# Mutating a minibinder against a bacterial GIY-YIG nuclease family protein

The surface covered by this 80-residue minibinder lay along a helix and the adjoining loop of its target, a bacterial GIY-YIG nuclease family protein. All structures and outcomes described here were computational predictions, and none was measured experimentally.

Target sequence: MDSARKKELKNAYKSKPVTGGICCIRCSGNQRLLIKATEDIESLRNRFNFAMVTKTCPDPSMRDEWAKYGGESFSFEVLEEIRKGEDQTEKEFSDDINDLYTMWLEKCQQCDLR

Starting binder sequence: NEAYYGYVIEEEQIGNYKYYYSWEAENGKAEIALAVFDLETDKWYPSRLYFEAESLEEVEALVEEKAEALAEEVIAKIEQ

Backbone model:
């Protein structure tokens, strides 16, 4: 399938309701939380599920934990959801998510989060 | 030799299936990690493909085509 066809299929989904928010990936071996902001929680969750079933590290910043503790130590959690408004621009939605991300980083107060 | 890390997760749909893949390349070797998700059964089917390439540019030129072919192979096996 060529690249132009793939782009057409992706564009067919752009009118779907979008739920963004703040998620985390947890490593139970050392209790590290990686806080992640996303404009599409379903997409991020599926990327995590993909990583688990293929036994690949779910995020480059957690390669050390992956090597040390293994894939069974990793889990995915949704911390907070935010839906994009009908009249909201992509930038306004992204800005709201970034504000929420900053709040969660401060709330967790973990200096090792990246 | 080049040491590269590519982390590209694409979501594509073929009929009642989606597939996801990522890749990385190091020292003239490339690896695609792929999984097919069956929308009807909610089951995941992982697969991998290794190939050699002379450069990162060659890997990037081939990875999409090879991922699609691998996904189609997995789907064919599911439907056997």
């Amino acid at each position: 399938m060529d690249s132009a066809r793939k782009k057409e299929l992706k564009n067919a989904y752009k009118s779907k309701p979008v739920t963004g928010g703040i998620c985390c990936i947890r490593c139970s071996g050392n209790q590290r939380l990686l806080i992640k902001a996303t404009e599409d929680i379903e997409s991020l969750r599926n990327r995590f599920n993909f990583a688990m079933v293929t036994k690949t590290c779910p995020d480059p910043s957690m390669r050390d934990e992956w090597a040390k503790y293994g894939g069974e130590s990793f889990s995915f959690e949704v911390l907070e959801e935010i839906r994009k408004g009908e009249d909201q621009t992509e930038k306004e939605f992204s800005d709201d998510i970034n504000d929420l991300y900053t709040m969660w980083l401060e709330k967790c107060q973990q200096c090792d989060l990246r | 030799n080049e040491a590269y890390y590519g982390y590209v997760i694409e979501e594509e749909q073929i009929g009642n299936y989606k597939y996801y893949y990522s890749w990385e390349a190091e020292n003239g070797k490339a690896e695609i990690a792929l999984a097919v998700f069956d929308l009807e059964t909610d089951k995941w089917y992982p697969s991998r493909l290794y190939f050699e390439a002379e450069s990162l540019e060659e890997v990037e030129a081939l990875v999409e085509e090879k991922a699609e072919a691998l996904a189609e192979e997995v789907i064919a096996k599911i439907e056997q």

At the outset, binder residues Ile9, Tyr20, Ser22, Ala35 and Trp44 surrounded the target's Phe50, with target Arg47 and Arg63 offering polar contacts nearby. Each trial modified the best design so far, called the parent sequence. Residues below belong to the binder unless assigned to the target.

## Trial 1: I9D and Y20V

Loop residue Ile9 lay against target Arg47 and Phe50, with a backbone hydrogen bond to the arginine. Tyr20, in strand 2, touched target Phe50 and hydrogen-bonded to target Asn46. The binder with I9D and Y20V was a far weaker predicted hit than the parent sequence. It could not be placed reliably, perhaps because too much nonpolar surface had been removed.

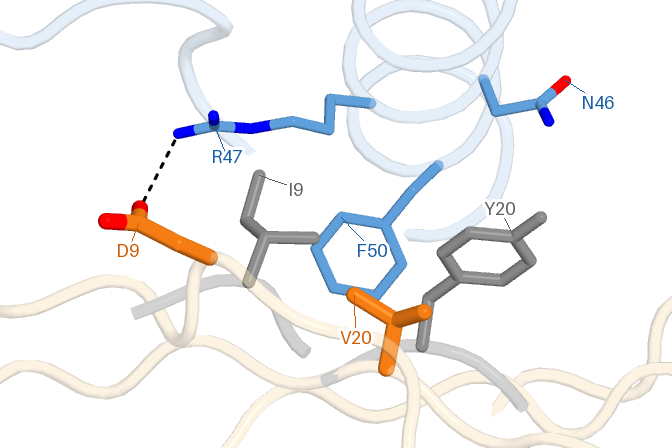
Y20V and I9D beside target Asn46, Arg47 and Phe50, with old side chains gray, new ones orange and target residues blue. Each close-up shows one of several predicted models, with close polar atoms joined by dashes; the description keeps to bonds found in a majority of the models.

## Trial 2: R48I and E54A

Arg48, in strand 4, hydrogen-bonded to the backbone of target Thr54, while loop residue Glu54 had no stable contact. Upon mutation, the complex was predicted to form more readily, and both changes were kept. Neither new residue engaged the target, but the binder shifted and Tyr7 met target Arg63, suggesting an indirect benefit.

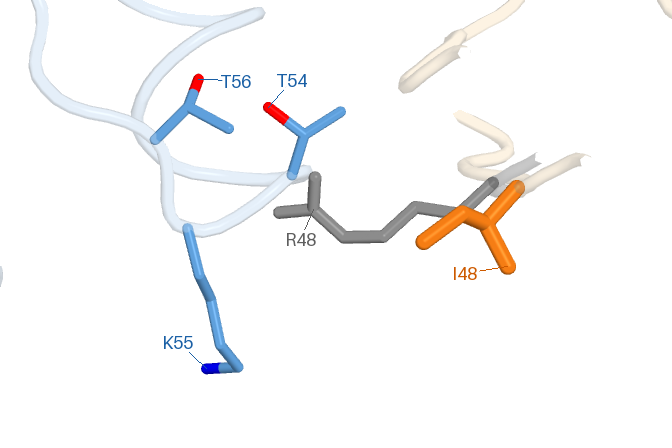
R48I beside target Thr54, Lys55 and Thr56.

## Trial 3: Y7D and N16G

Of these two loop residues, Tyr7 rested on target Arg63 and Asn16 had no lasting partner. Against the target, the mutant was predicted to perform worse than the parent sequence. Neither replacement made steady contact, and the polar links from Ile9 and Glu11 to target Arg47 disappeared, as did Glu11's bond to target Ser43. The tyrosine may have steadied this stretch in this parent.

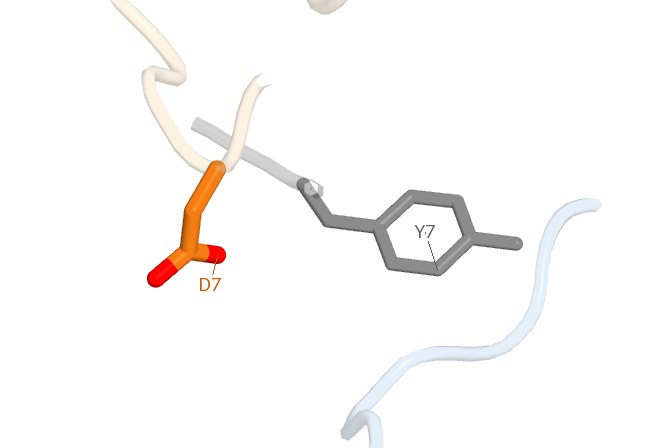
Y7D, with the parent superimposed on the new pose.

## Trial 4: Y4H and E10D

Loop residue Tyr4 leaned on target Arg63, and Glu10, in strand 1, grazed target Arg47. The binder with both mutations was a weaker predicted hit than its parent. His4 had no stable contact, and Tyr7 left target Arg63. Asp10 formed a salt bridge to target Arg47, possibly at the expense of Ile9, which lost its hold on that residue.

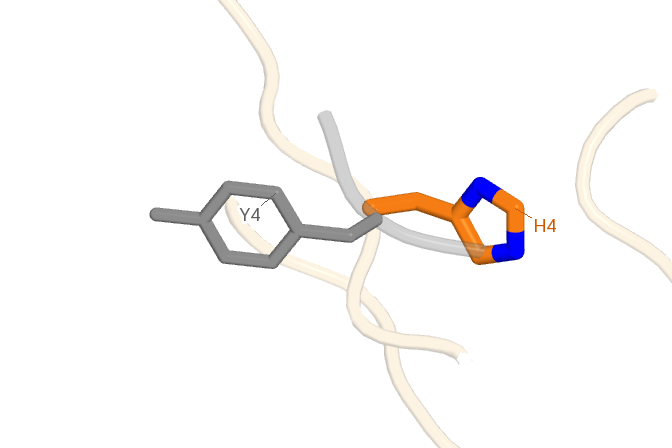
Y4H, with the parent superimposed on the new pose.

## Trial 5: Y7H and P46A

Tyr7 contacted target Arg63, and Pro46, in strand 4, contacted target Val53. Upon mutation, the modelled complex formed far less readily. No reliable arrangement emerged, so the contacts could not show which change mattered.

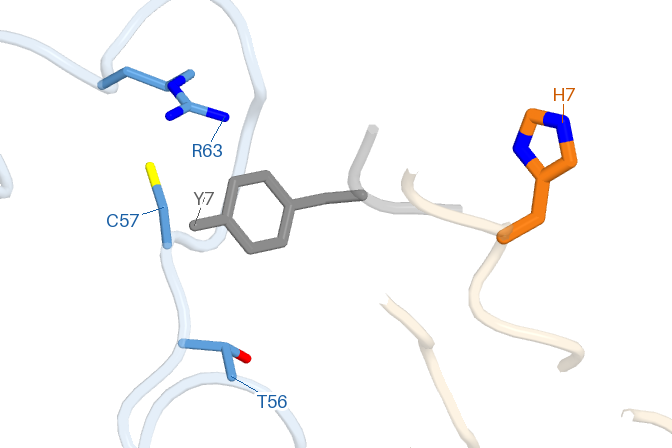
Y7H superimposed on the parent's pose, beside target Thr56, Cys57 and Arg63.

## Trial 6: I9Y and K29Y

Ile9 sat against target Arg47 and Phe50, whereas Lys29, in strand 3, had no steady contact. The doubly substituted form was predicted to perform far worse than the parent sequence. Its placement was uncertain. Tyrosine may have been too bulky at position 9, although K29Y could have contributed.

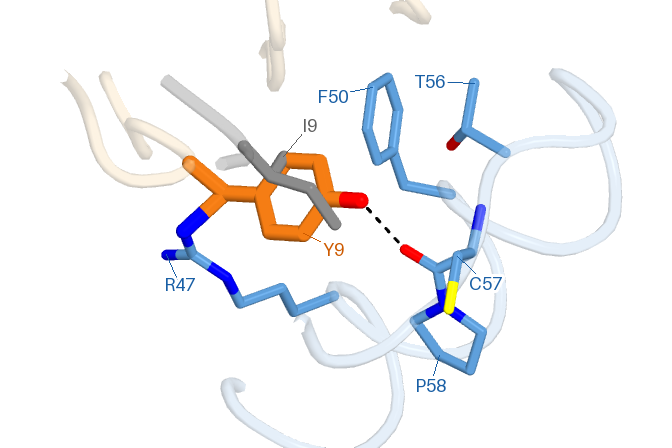
I9Y beside target Arg47, Phe50, Thr56, Cys57 and Pro58.

## Trial 7: E24K and L34F

Glu24, in strand 2, had by now lost its initial salt bridge to target Arg63. Leu34, in strand 3, only brushed target Phe50 and Thr54. The binder with E24K and L34F was a stronger predicted hit and became the parent sequence. Contacts at both positions were unchanged. Glu11 gained packing against target Ser43 but lost its salt bridge to target Arg47, and Ser22 left target Phe50. These exchanges did not explain the gain.

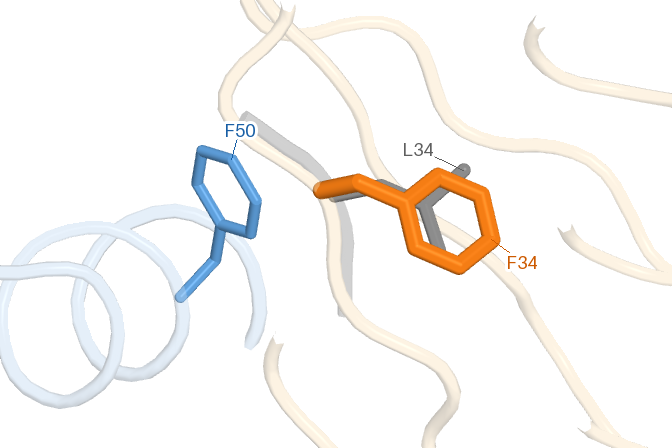
L34F beside target Phe50, with the parent superimposed on the new pose.

## Trial 8: I9H and F37Y

Ile9 still lay against target Arg47 and Phe50, and Phe37, in strand 3, touched target Asn46. Upon mutation, the complex was predicted to form less readily. In a shifted pose, Tyr37 preserved its contact, while His9 kept only the backbone hydrogen bond to target Arg47. The lost packing at position 9 was a plausible cause.

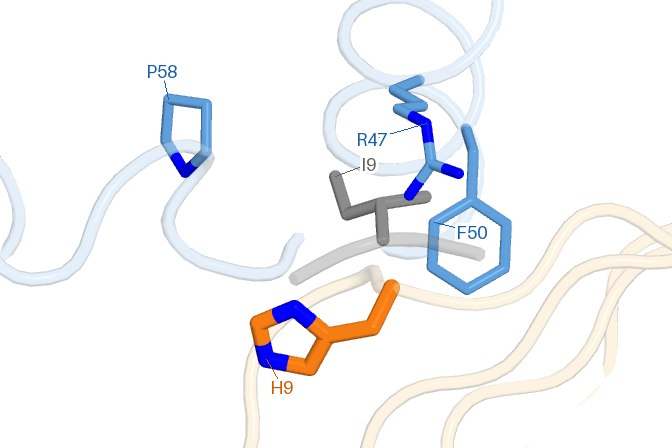
I9H beside target Arg47, Phe50 and Pro58.

## Trial 9: Y7D and N16G

Tyr7 now rested on target Pro60, and Asn16 still lacked a partner. Against the target, this form was predicted to perform better than its parent, and it was carried forward. Gly16 made no steady contact, but Asp7 formed a salt bridge with target Arg63. Tyr4, Tyr5 and Ser22 gained contacts with target Arg63, Thr56 and Phe50, respectively. The same pair had been unfavorable before E24K and L34F, which may have altered how the loop approached the arginine's positive charge.

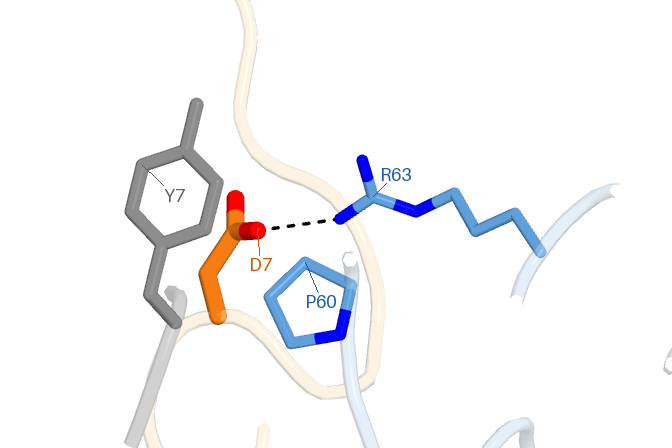
Y7D beside target Pro60 and Arg63, with the parent superimposed on the new pose.

## Trial 10: Y4Q and E40D

Tyr4 lay against target Arg63, while loop residue Glu40 had no stable contact. The binder with both mutations was a comparable predicted hit to the parent sequence, which was retained. Gln4 lost the arginine contact, and Asp40 gained a hydrogen bond to target Tyr13. The effects may have cancelled, or both may have been small.

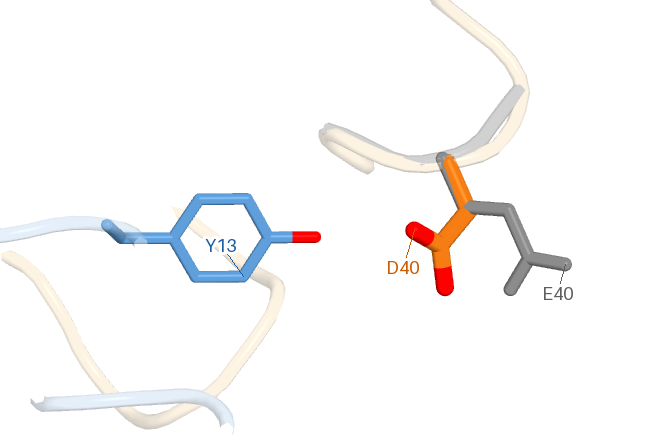
E40D beside target Tyr13, with the parent superimposed on the new pose.

## Trial 11: Y5E and D7Y

Loop residue Tyr5 touched target Thr56, and Asp7 paired with target Arg63. Upon mutation, the modelled complex formed about as readily, leaving the parent unchanged. Glu5 took over the salt bridge, and Tyr7 lay against target Cys57, Pro60 and Arg63. These gains probably offset contacts lost by Tyr4, Ser22 and Ala33.

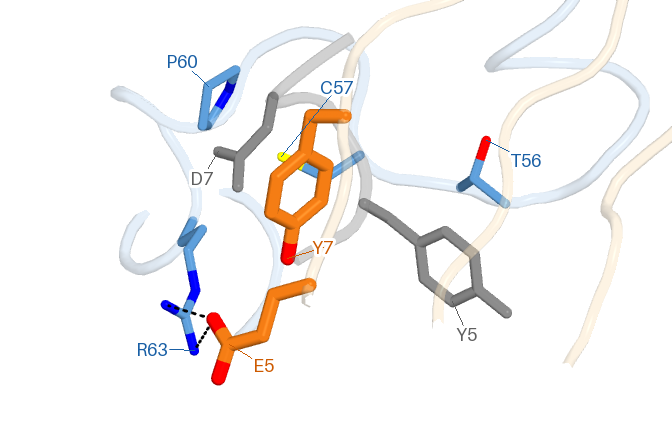
D7Y and Y5E beside target Thr56, Cys57, Pro60 and Arg63.

## Trial 12: Y4Q and Y5N

Tyr4 and Tyr5 contacted target Arg63 and Thr56, respectively. The form with two amide side chains was predicted to perform worse than the parent sequence. Neither engaged the target steadily, and Ser22 left target Phe50. Here, apparently, nothing compensated for the missing rings.

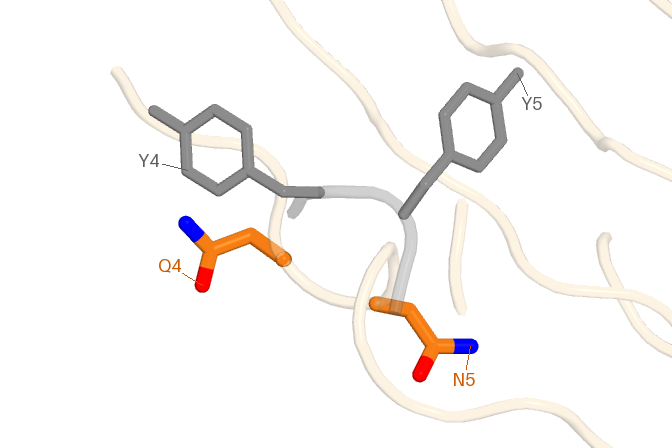
Y5N and Y4Q, with the parent superimposed on the new pose.

## Trial 13: G16N and W44T

Gly16 had no lasting contact, whereas Trp44, in strand 4, spanned target Asn46, Asn49, Phe50 and Val53. The binder with both mutations was a far weaker predicted hit, with no dependable binding pose. W44T was the likelier cause, since threonine cannot cover a helix face as an indole ring does, and earlier parents had tolerated Asn16.

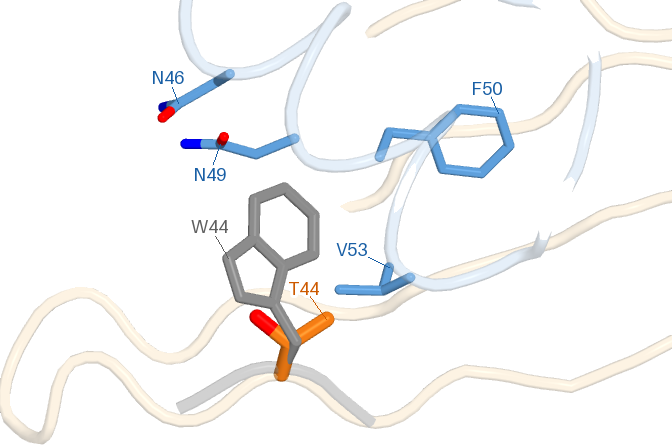
W44T superimposed on the parent's pose, beside target Asn46, Asn49, Phe50 and Val53.

## Trial 14: Y4F and F34V

Tyr4 rested on target Arg63, and Phe34 skimmed target Phe50 and Thr54. Upon mutation, the complex was predicted to form far less readily. Both replacements only grazed those partners, and the binder moved, separating Glu11 from target Ser43 and Tyr20 from target Arg47. Phe34 may have supported the sheet's shape, but its effect was not isolated.

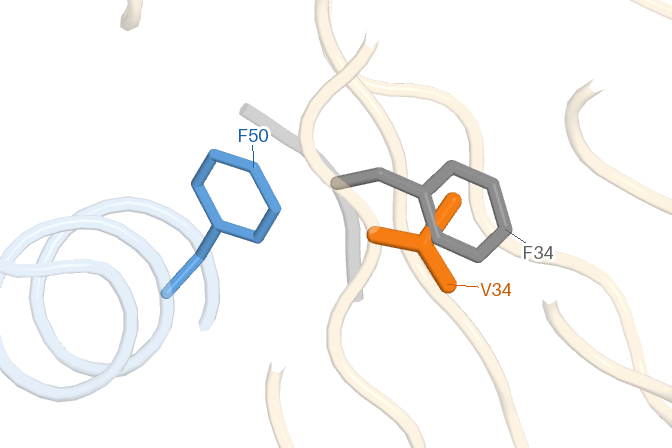
F34V beside target Phe50.

## Trial 15: I9W and F34Y

Ile9 held target Arg47 and Phe50, while Phe34 remained at the margin of target Phe50 and Thr54. Against the target, the mutant was predicted to perform far worse than the parent sequence. The pose changed, Trp9 found no steady partner, Tyr34 stayed marginal, and Tyr5 left target Thr56. Tryptophan probably did not fit the space that isoleucine had filled.

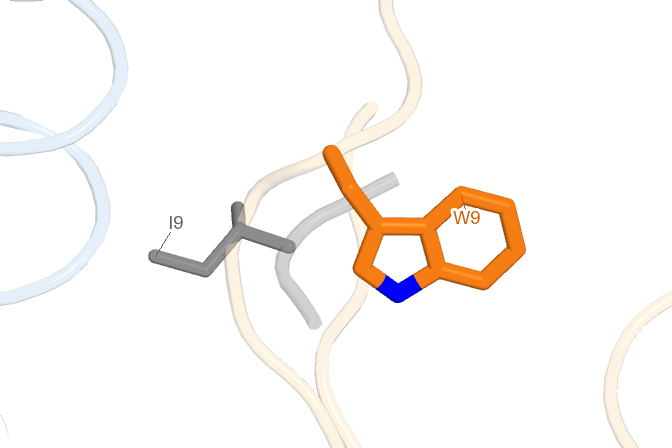
I9W, with the parent superimposed on the new pose.

## Trial 16: Y5W and E40A

Tyr5 lay against target Thr56, and Glu40 had no stable partner. The binder with Y5W and E40A was a far weaker predicted hit than its parent. Trp5 kept the contact, but the binder shifted, bringing Ala33 onto target Phe50 and taking Tyr20 off target Arg47. The larger ring may have forced this movement, although the contacts did not explain so large a decline.

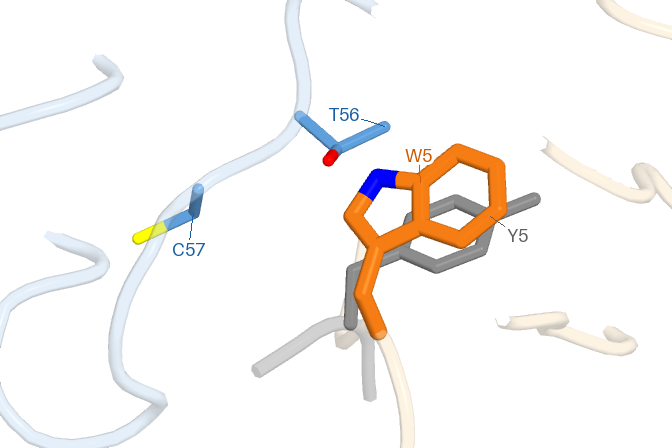
Y5W beside target Thr56 and Cys57.

## The resulting design and the target's preferences

The best design came from trial 9 and carried Y7D, N16G, E24K, L34F, R48I and E54A. It was predicted to perform far better than the starting binder, with a confidently modelled interface.

Final binder sequence: NEAYYGDVIEEEQIGGYKYYYSWKAENGKAEIAFAVFDLETDKWYPSILYFEAASLEEVEALVEEKAEALAEEVIAKIEQ

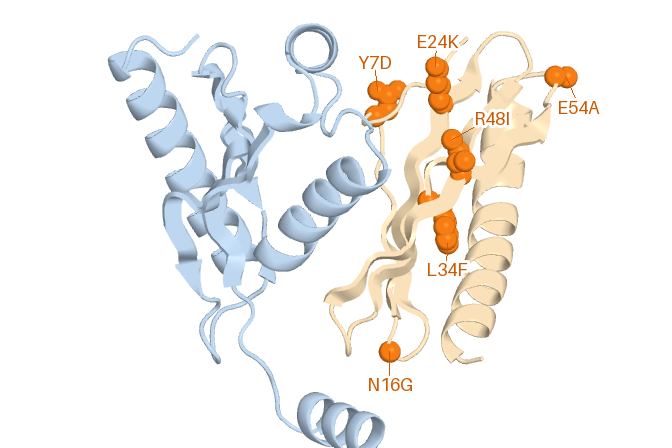
The final complex, with the target pale blue, the binder pale orange and side chains that differ from the start as orange spheres.

The predictions favored enclosing target Phe50 with aliphatic Ile9, aromatic Tyr20 and Trp44, and small Ser22 and Ala35, with Ala33 against target Thr54. At the edges, they favored a hydrogen bond from Glu11 to target Ser43, tyrosines at positions 4 and 5, and an acidic partner for target Arg63. Asp7 supplied that charge once Lys24 and Phe34 were present, and Glu5 combined with Tyr7 served comparably.

The predictions disfavored variants with charged or aromatic residues at position 9, smaller residues at 20 or 44, replacements for Phe34, tryptophan at 5, or amides at both 4 and 5. Because mutations always came in pairs, these individual preferences remain inferences, and they may depend on the surrounding sequence.